Edits to a minibinder against a Vibrio winged helix-turn-helix protein

The target is a winged helix-turn-helix domain-containing protein from Vibrio.

Target sequence: MNIVKKNEINKMNTDSLWQLYPLAREQLVNNKTLKAKKLKSTECKALEVLIFNQGKVVSKQELLEQVWGDRVVSDNSVTQCIAQLRVALNDNGKEQKFIKTLPSKGYMLFEGVADLTYSEVENTKKNTPSHTEKKL

Starting binder sequence: QFPTLRELYQMAERAFDEYVRNNPDYEEKYKDSELSAEERRRRFIMNVYYDLKEETDYAIAQAQ

Backbone model:
């Protein structure tokens, strides 16, 4: 009963579109193509916070505290960070397919968009010759 | 009191300029994107614009 679900036989389950590797040079990897993008440290941290809270709203204040700590930054810092994350995720502010804006409340990453791993070795096209592709 | 749509777009343009100033390696870090530098800029600006517009629209609705 507890050994393996029938969908877990394949190593490369592509349920999420993206994989974040904070410890492998802050890289965001597309799970279908295995191509990697490097993120700036603040965007990497913000995405990490959003992944931990996927499906739930994260306030702008919580993002400020988690990403910049007690440092004083411009009022635009969270908005700029989210704008860049949307570019990196191939999202946009009009459709908001992956990151939702909730006015006066904050932001939410939808469930199933991205996964997080603390592996120090990324799974990319340069390092992995093959991958399994599945429908979303 | 409430910014116009033109003012929101100008704010989004300034947000991009500020982001680039604070991240001088931006173009080098993101050069491997399939998007041109111009398209990355356009998408960033529009992402900020729609966030600002959504917040403004919400604030207008609450004031009425």
């Amino acid at each position: 009963m507890n050994i393996v679900k029938k969908n877990e036989i394949n190593k490369m389950n592509t349920d999420s579109l993206w994989q974040l590797y904070p410890l492998a040079r802050e890289q965001l990897v597309n799970n279908k193509t295995l191509k990697a993008k490097k993120l700036k440290s603040t965007e990497c941290k913000a995405l990490e916070v959003l992944i931990f809270n996927q499906g739930k709203v994260v306030s702008k204040q919580e993002l400020l505290e988690q990403v910049w700590g007690d440092r004083v930054v411009s009022d635009n810092s969270v908005t700029q960070c989210i704008a860049q994350l949307r570019v990196a995720l191939n999202d946009n502010g009009k459709e908001q397919k992956f990151i939702k804006t909730l006015p006066s409340k904050g932001y939410m990453l939808f469930e199933g968009v991205a996964d997080l791993t603390y592996s120090e070795v990324e799974n990319t096209k340069k390092n992995t010759p093959s991958h399994t592709e599945k429908k979303l | 009191q409430f910014p116009t749509l033109r003012e929101l777009y100008q704010m989004a343009e300034r947000a991009f300029d500020e982001y680039v100033r604070n991240n001088p390696d931006y173009e080098e870090k993101y050069k491997d994107s399939e998007l041109s530098a111009e398209e990355r800029r356009r998408r960033f600006i529009m992402n900020v614009y729609y966030d600002l517009k959504e917040e403004t629209d919400y604030a207008i609705a609450q004031a009425q």

All structures and binding effects described here are computed rather than measured, and however plausible, they remain predictions.

1. The edit E54W, in the binder's third helix, is expected to enhance affinity greatly. Glutamate hydrogen-bonds to target Q96 and rests against P103, whereas tryptophan bonds to the backbone of target G93. Elsewhere, binder D25 gains a salt bridge with target K40. The larger ring may help by covering more surface, and the edit is kept.

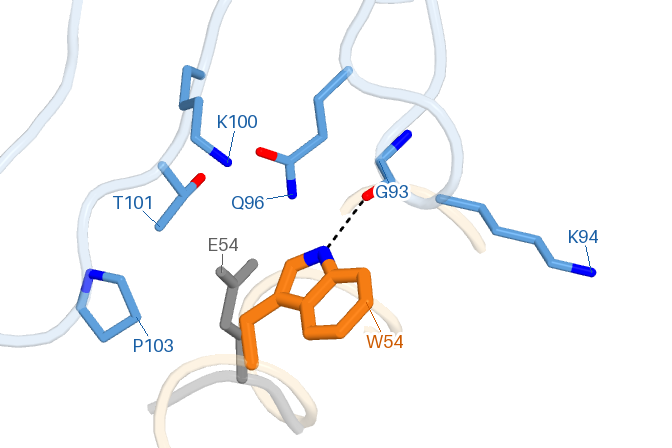
E54W near target G93, Q96 and P103, with the old side chain gray, the new one orange and target residues blue. Throughout, dashed lines are the polar contacts of just the one model drawn; some don't hold up in repeat predictions, and the text doesn't count them.

2. R40H, in the same helix, is expected to enhance affinity. Arginine only grazes target V87, while histidine lies against it and hydrogen-bonds to target Q84. A compact polar ring seems to suit these two neighbors, although binder contacts also shift from target K40 toward K37 and K38. The best design so far now carries W54 and H40.

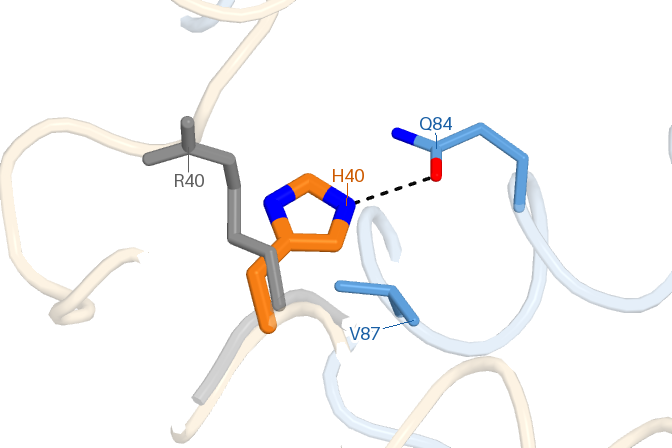
R40H beside target Q84 and V87.

3. Together, Y19A, L35I and Y58H are expected to reduce affinity sharply, and are discarded. No reliable complex emerges. Alanine cannot reproduce the first-helix tyrosine's hydrogen bond to target E43 or its contact with Q80 and Q84, but the other edits may contribute.

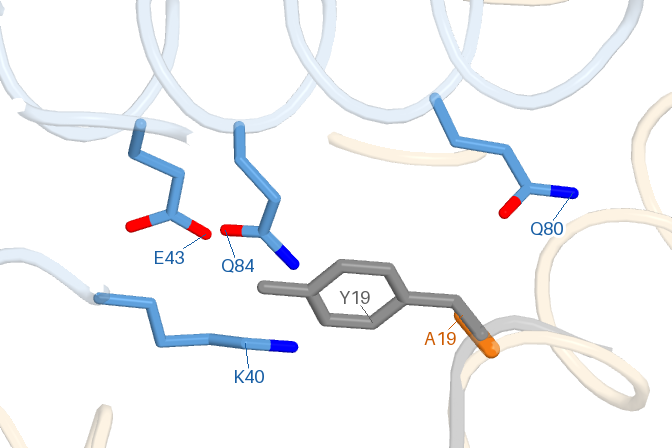
Y19A with target K40, E43, Q80 and Q84.

4. A large reduction in affinity is expected from Y30Q, Y50L and E55P, which are dropped. The binder's placement becomes uncertain. The tyrosines had covered target K38 to K40 and G93 to K94, respectively, and proline may distort the third helix, so no single cause can be assigned.

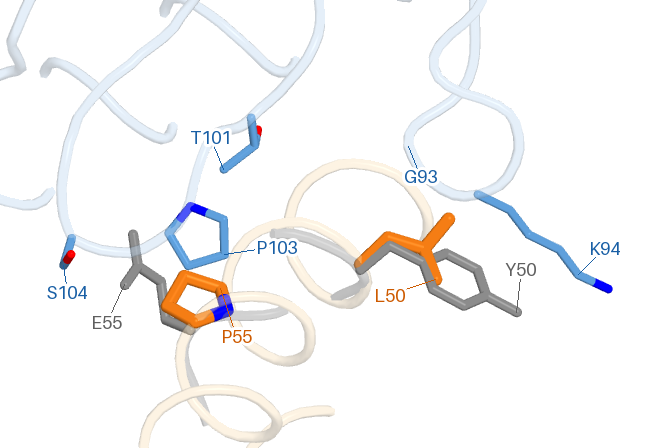
Y50L and E55P, overlaid on the earlier pose, near target G93, K94, P103 and S104.

5. R43E, in the third helix, is expected to reduce affinity and is not kept. Arginine brushes target V87 and N90, and glutamate only V87. Such marginal contacts explain little, though the new negative charge may disturb the binder's fit indirectly.

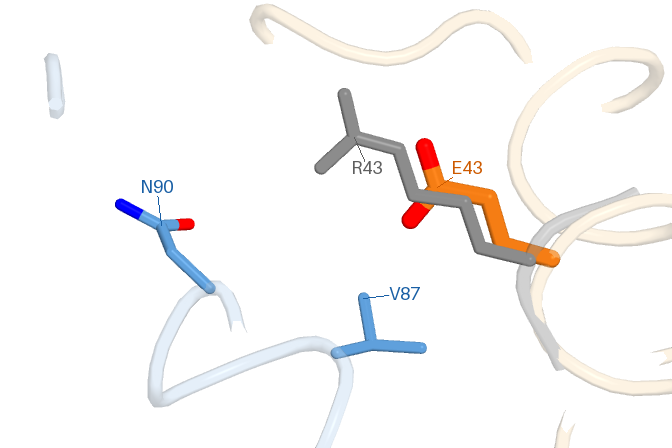
R43E near target V87 and N90.

6. The loop edit N23W is expected to leave affinity essentially unchanged, and is not adopted. Tryptophan still leans on target K40 but loses asparagine's hydrogen bond to it. Binder Y30 trades its contacts with target K38 to K40 for a bond to Q84, suggesting some tolerance in this region.

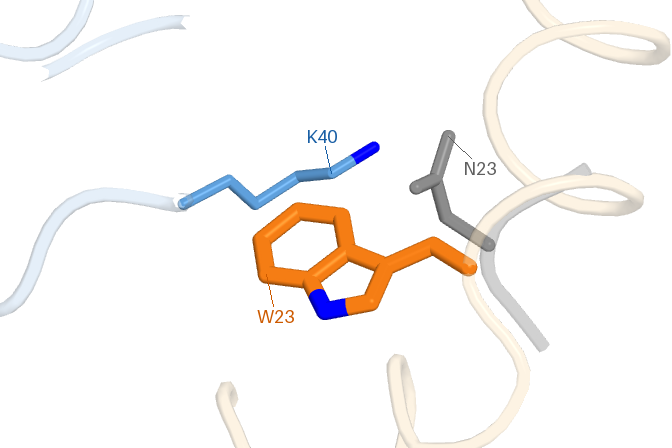
N23W beside target K40.

7. With H40F, affinity is expected to fall steeply, so histidine stays. Phenylalanine sits against target Q84 and V87 but cannot hydrogen-bond to Q84, and binder Y19 loses some contact too. A ring alone appears insufficient here; histidine's polar nitrogens probably matter.

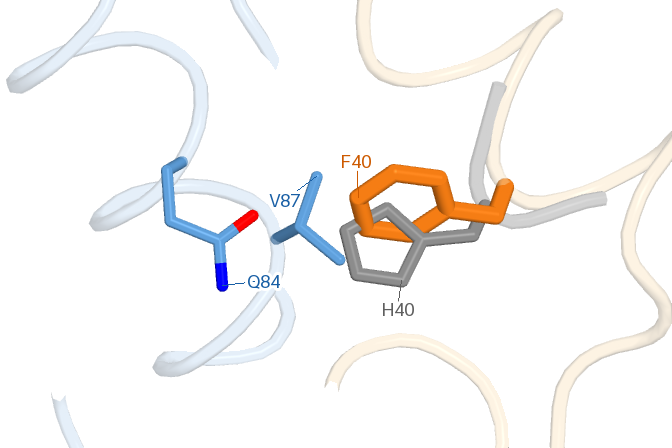
H40F beside target Q84 and V87.

8. E34D, N47Y and E55Y are expected to reduce affinity greatly, and are set aside. Binder D34 retains the salt bridge with target K35. In the third helix, Y47 exchanges hydrogen bonds to the backbone of target A83 and G93 for one to D91, while Y55 swaps target S104 for Y107 as its bonding partner. Either bulky ring could be responsible.

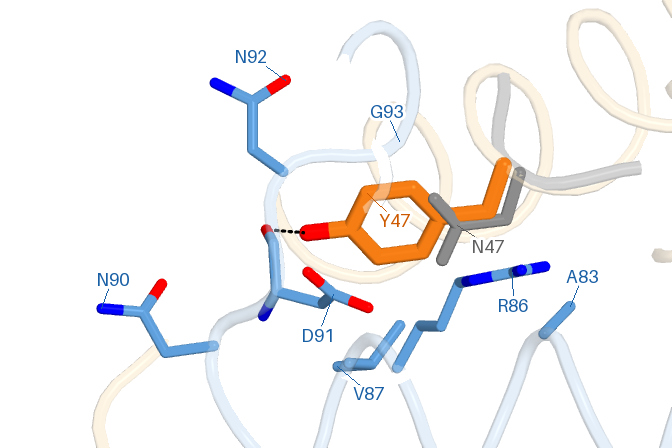
N47Y among target A83, R86, V87, D91 and G93.

9. For Y19H, the expectation is a large reduction in affinity, and the edit is rejected. Tyrosine hydrogen-bonds to target E43 and lies across Q80 and Q84, whereas histidine contacts only Q84. Though polar, it is probably too short to span the site.

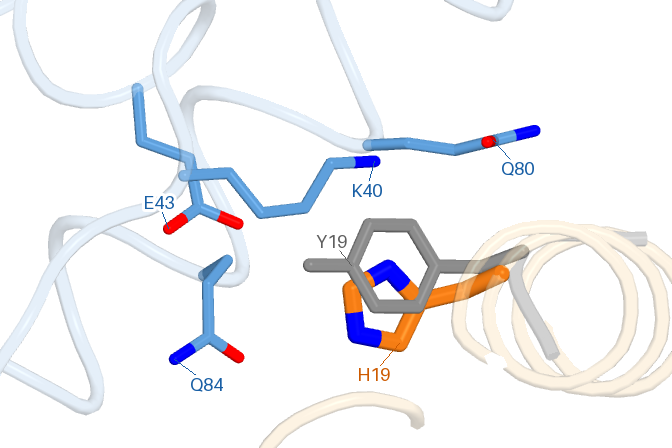
Y19H with target E43, Q80 and Q84.

10. Y19F is expected to reduce affinity markedly, so tyrosine remains. Removing just the hydroxyl costs the bond to target E43 and the contact with Q80, leaving only Q84. Taken with the histidine result, this suggests that the position needs both reach and a hydrogen-bond donor.

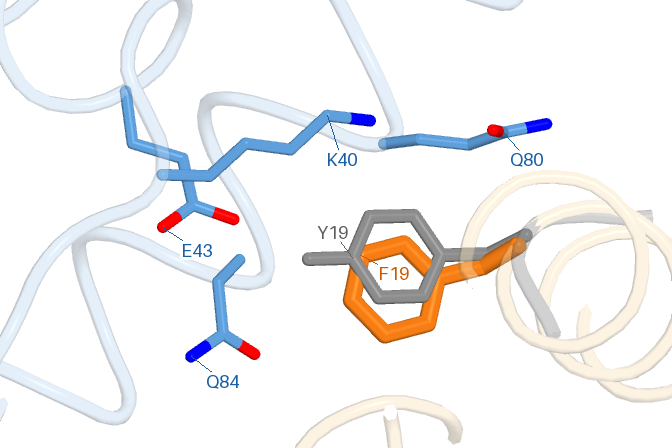
Y19F with target E43, Q80 and Q84.

11. Affinity is expected to drop substantially with E55Q, which is not retained. Glutamate rests on target P103 and bonds to the S104 backbone; glutamine instead hydrogen-bonds to target K60. The shapes are similar, so the lost charge is a likely cause, particularly as E55 forms a salt bridge with that lysine in the starting design.

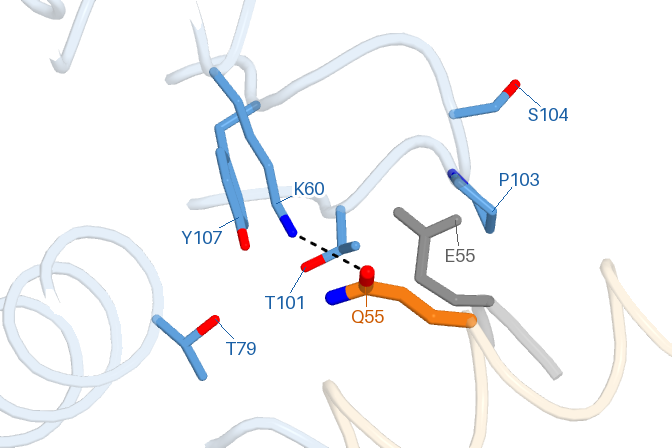
E55Q near target K60, P103 and S104.

12. K29T, Y30I and E55D are expected to leave affinity about the same, and the best design so far stands. In the second helix, T29 only skims target Q84, and I30 has no persistent partner. D55 gives up target P103 and S104 but forms a salt bridge with K60. This fits a preference for an acid at 55, although the edits could offset one another.

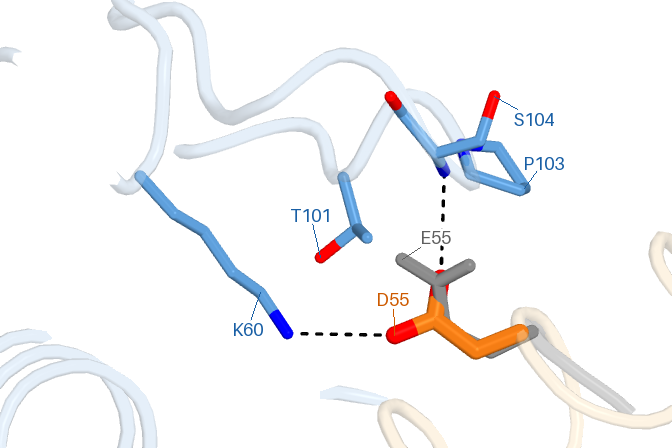
E55D near target K60, P103 and S104.

13. The combination E18P, Y19F and V48P is expected to reduce affinity severely and is abandoned. The binder finds no dependable position on the target. Y19F is already costly alone, and prolines may disrupt the first and third helices, the latter where V48 meets target T79.

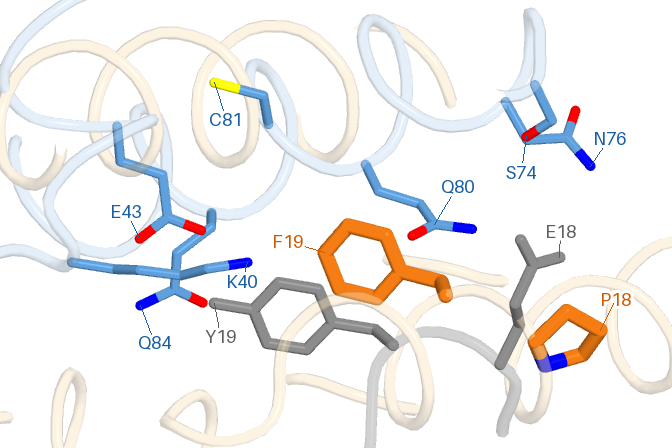
Y19F and E18P, overlaid on the earlier pose, near target E43, S74, N76, Q80 and Q84.

14. E55M is expected to bring a large reduction in affinity, so glutamate stays. Methionine loses the bond to the target's S104 backbone and makes only glancing contact with T101, P103 and Y107. Hydrophobic bulk appears to be a poor substitute for the carboxylate.

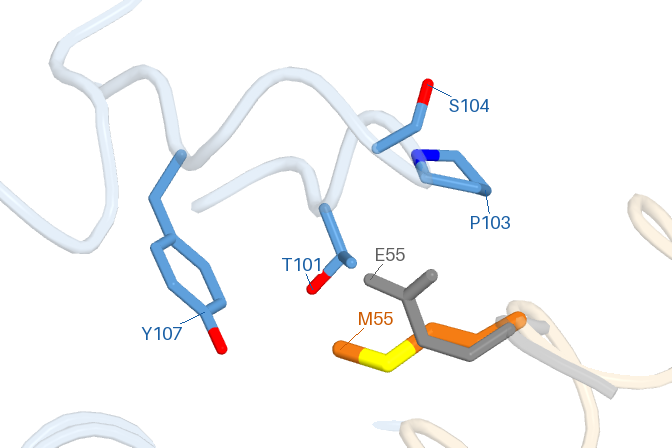
E55M near target T101, P103, S104 and Y107.

15. With Y19F, E34H and Y50F, affinity is expected to be greatly reduced, and none is kept. F19 again lacks the bond to target E43, and H34, in a binder loop, loses the salt bridge with target K35. F50 still covers target G93 and K94. Y19F alone could account for the outcome.

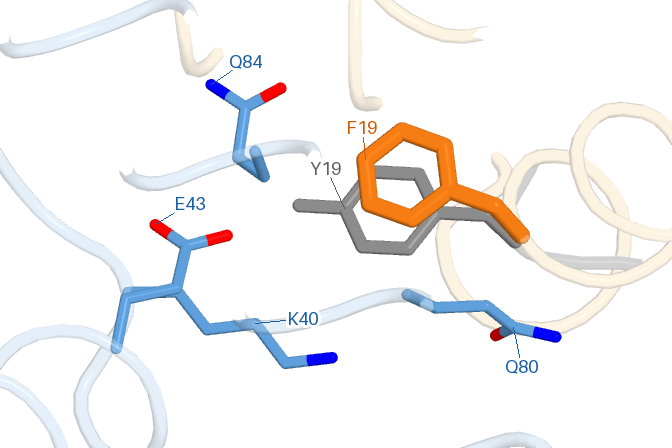
Y19F with target K40, E43, Q80 and Q84.

16. N23F, Y50R and E55R are expected to reduce affinity heavily and go no further. No credible bound arrangement is found. The arginines would bring positive charge near target K94 and K60, making repulsion a possible but unisolated cause.

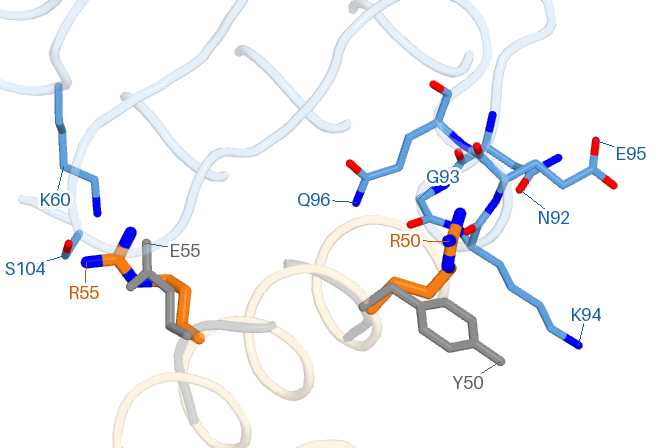
Y50R and E55R, overlaid on the earlier pose, near target K60, G93, K94 and S104.

17. Reduced affinity is expected from N23E, F44Q and W54S, which are left behind. E23 forms a salt bridge with target K40, and Q44, replacing a ring over target Q80, A83 and Q84, adds hydrogen bonds to Q80 and Q84. However, S54 loses tryptophan's close contact with target Q96 and P103, and binder Y19 loses its bond to target E43. The new polar contacts apparently do not compensate.

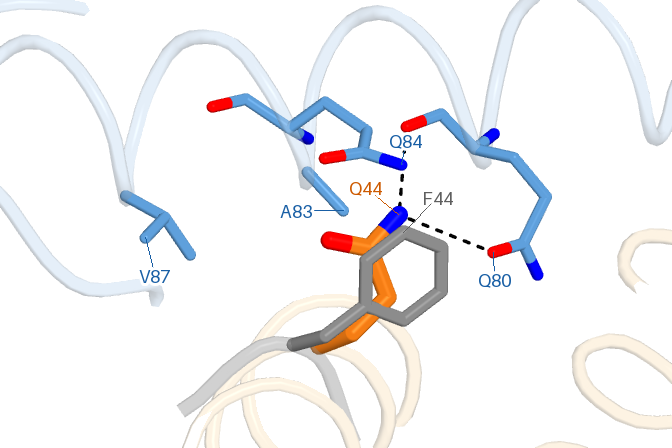
F44Q with target Q80, A83 and Q84.

18. K29I, D32E and W54E are expected to enhance affinity, and all three are carried forward. In the second helix, I29 settles against target K40, and the longer E32 exchanges a salt bridge with target K37 for contact with K38 and a bond to its backbone. E54 regains the bond to target Q96. Since the first trial favors tryptophan there, the second-helix edits may supply the gain, but none is tested alone.

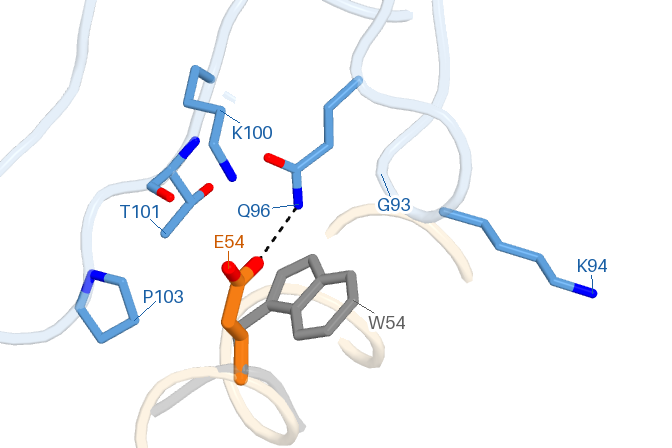
W54E near target G93, Q96 and P103.

The best design overall differs from the start by K29I, D32E and R40H, and its predicted affinity is much higher.

Final binder sequence: QFPTLRELYQMAERAFDEYVRNNPDYEEIYKESELSAEEHRRRFIMNVYYDLKEETDYAIAQAQ

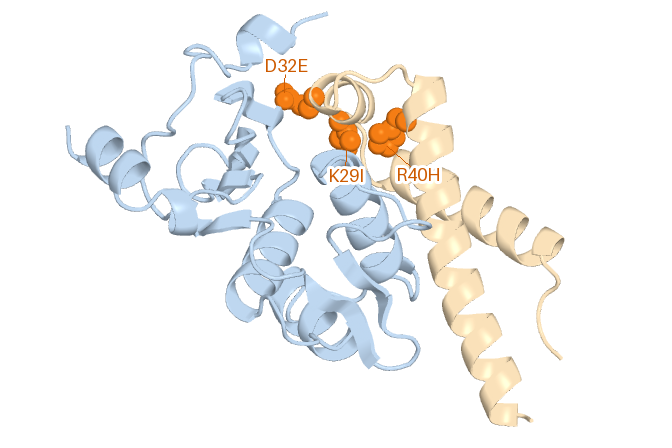
The final complex, with the target pale blue, the binder pale orange and side chains that differ from the start as orange spheres.

The predictions most clearly favor three binder features: tyrosine at 19, reaching target E43 across Q80 and Q84; histidine at 40, hydrogen-bonding to target Q84; and an acid at 55, near target K60 and S104. Along the third helix, the modelled interface also rests on F44 over target Q80, A83 and Q84, N47 bonded to the target backbone, D51 paired with target R86, and Y50 and Y58 against target G93 and P103, respectively, though none is edited alone. I29 and E32 are favored as part of a set, and position 54 accommodates tryptophan or glutamate depending on context.

The predictions disfavor shortening Y19 or removing its hydroxyl, phenylalanine at 40, glutamate at 43 and uncharged replacements at 55. With less certainty, they also argue against prolines in the contacting helices and positive charges facing the target's lysines.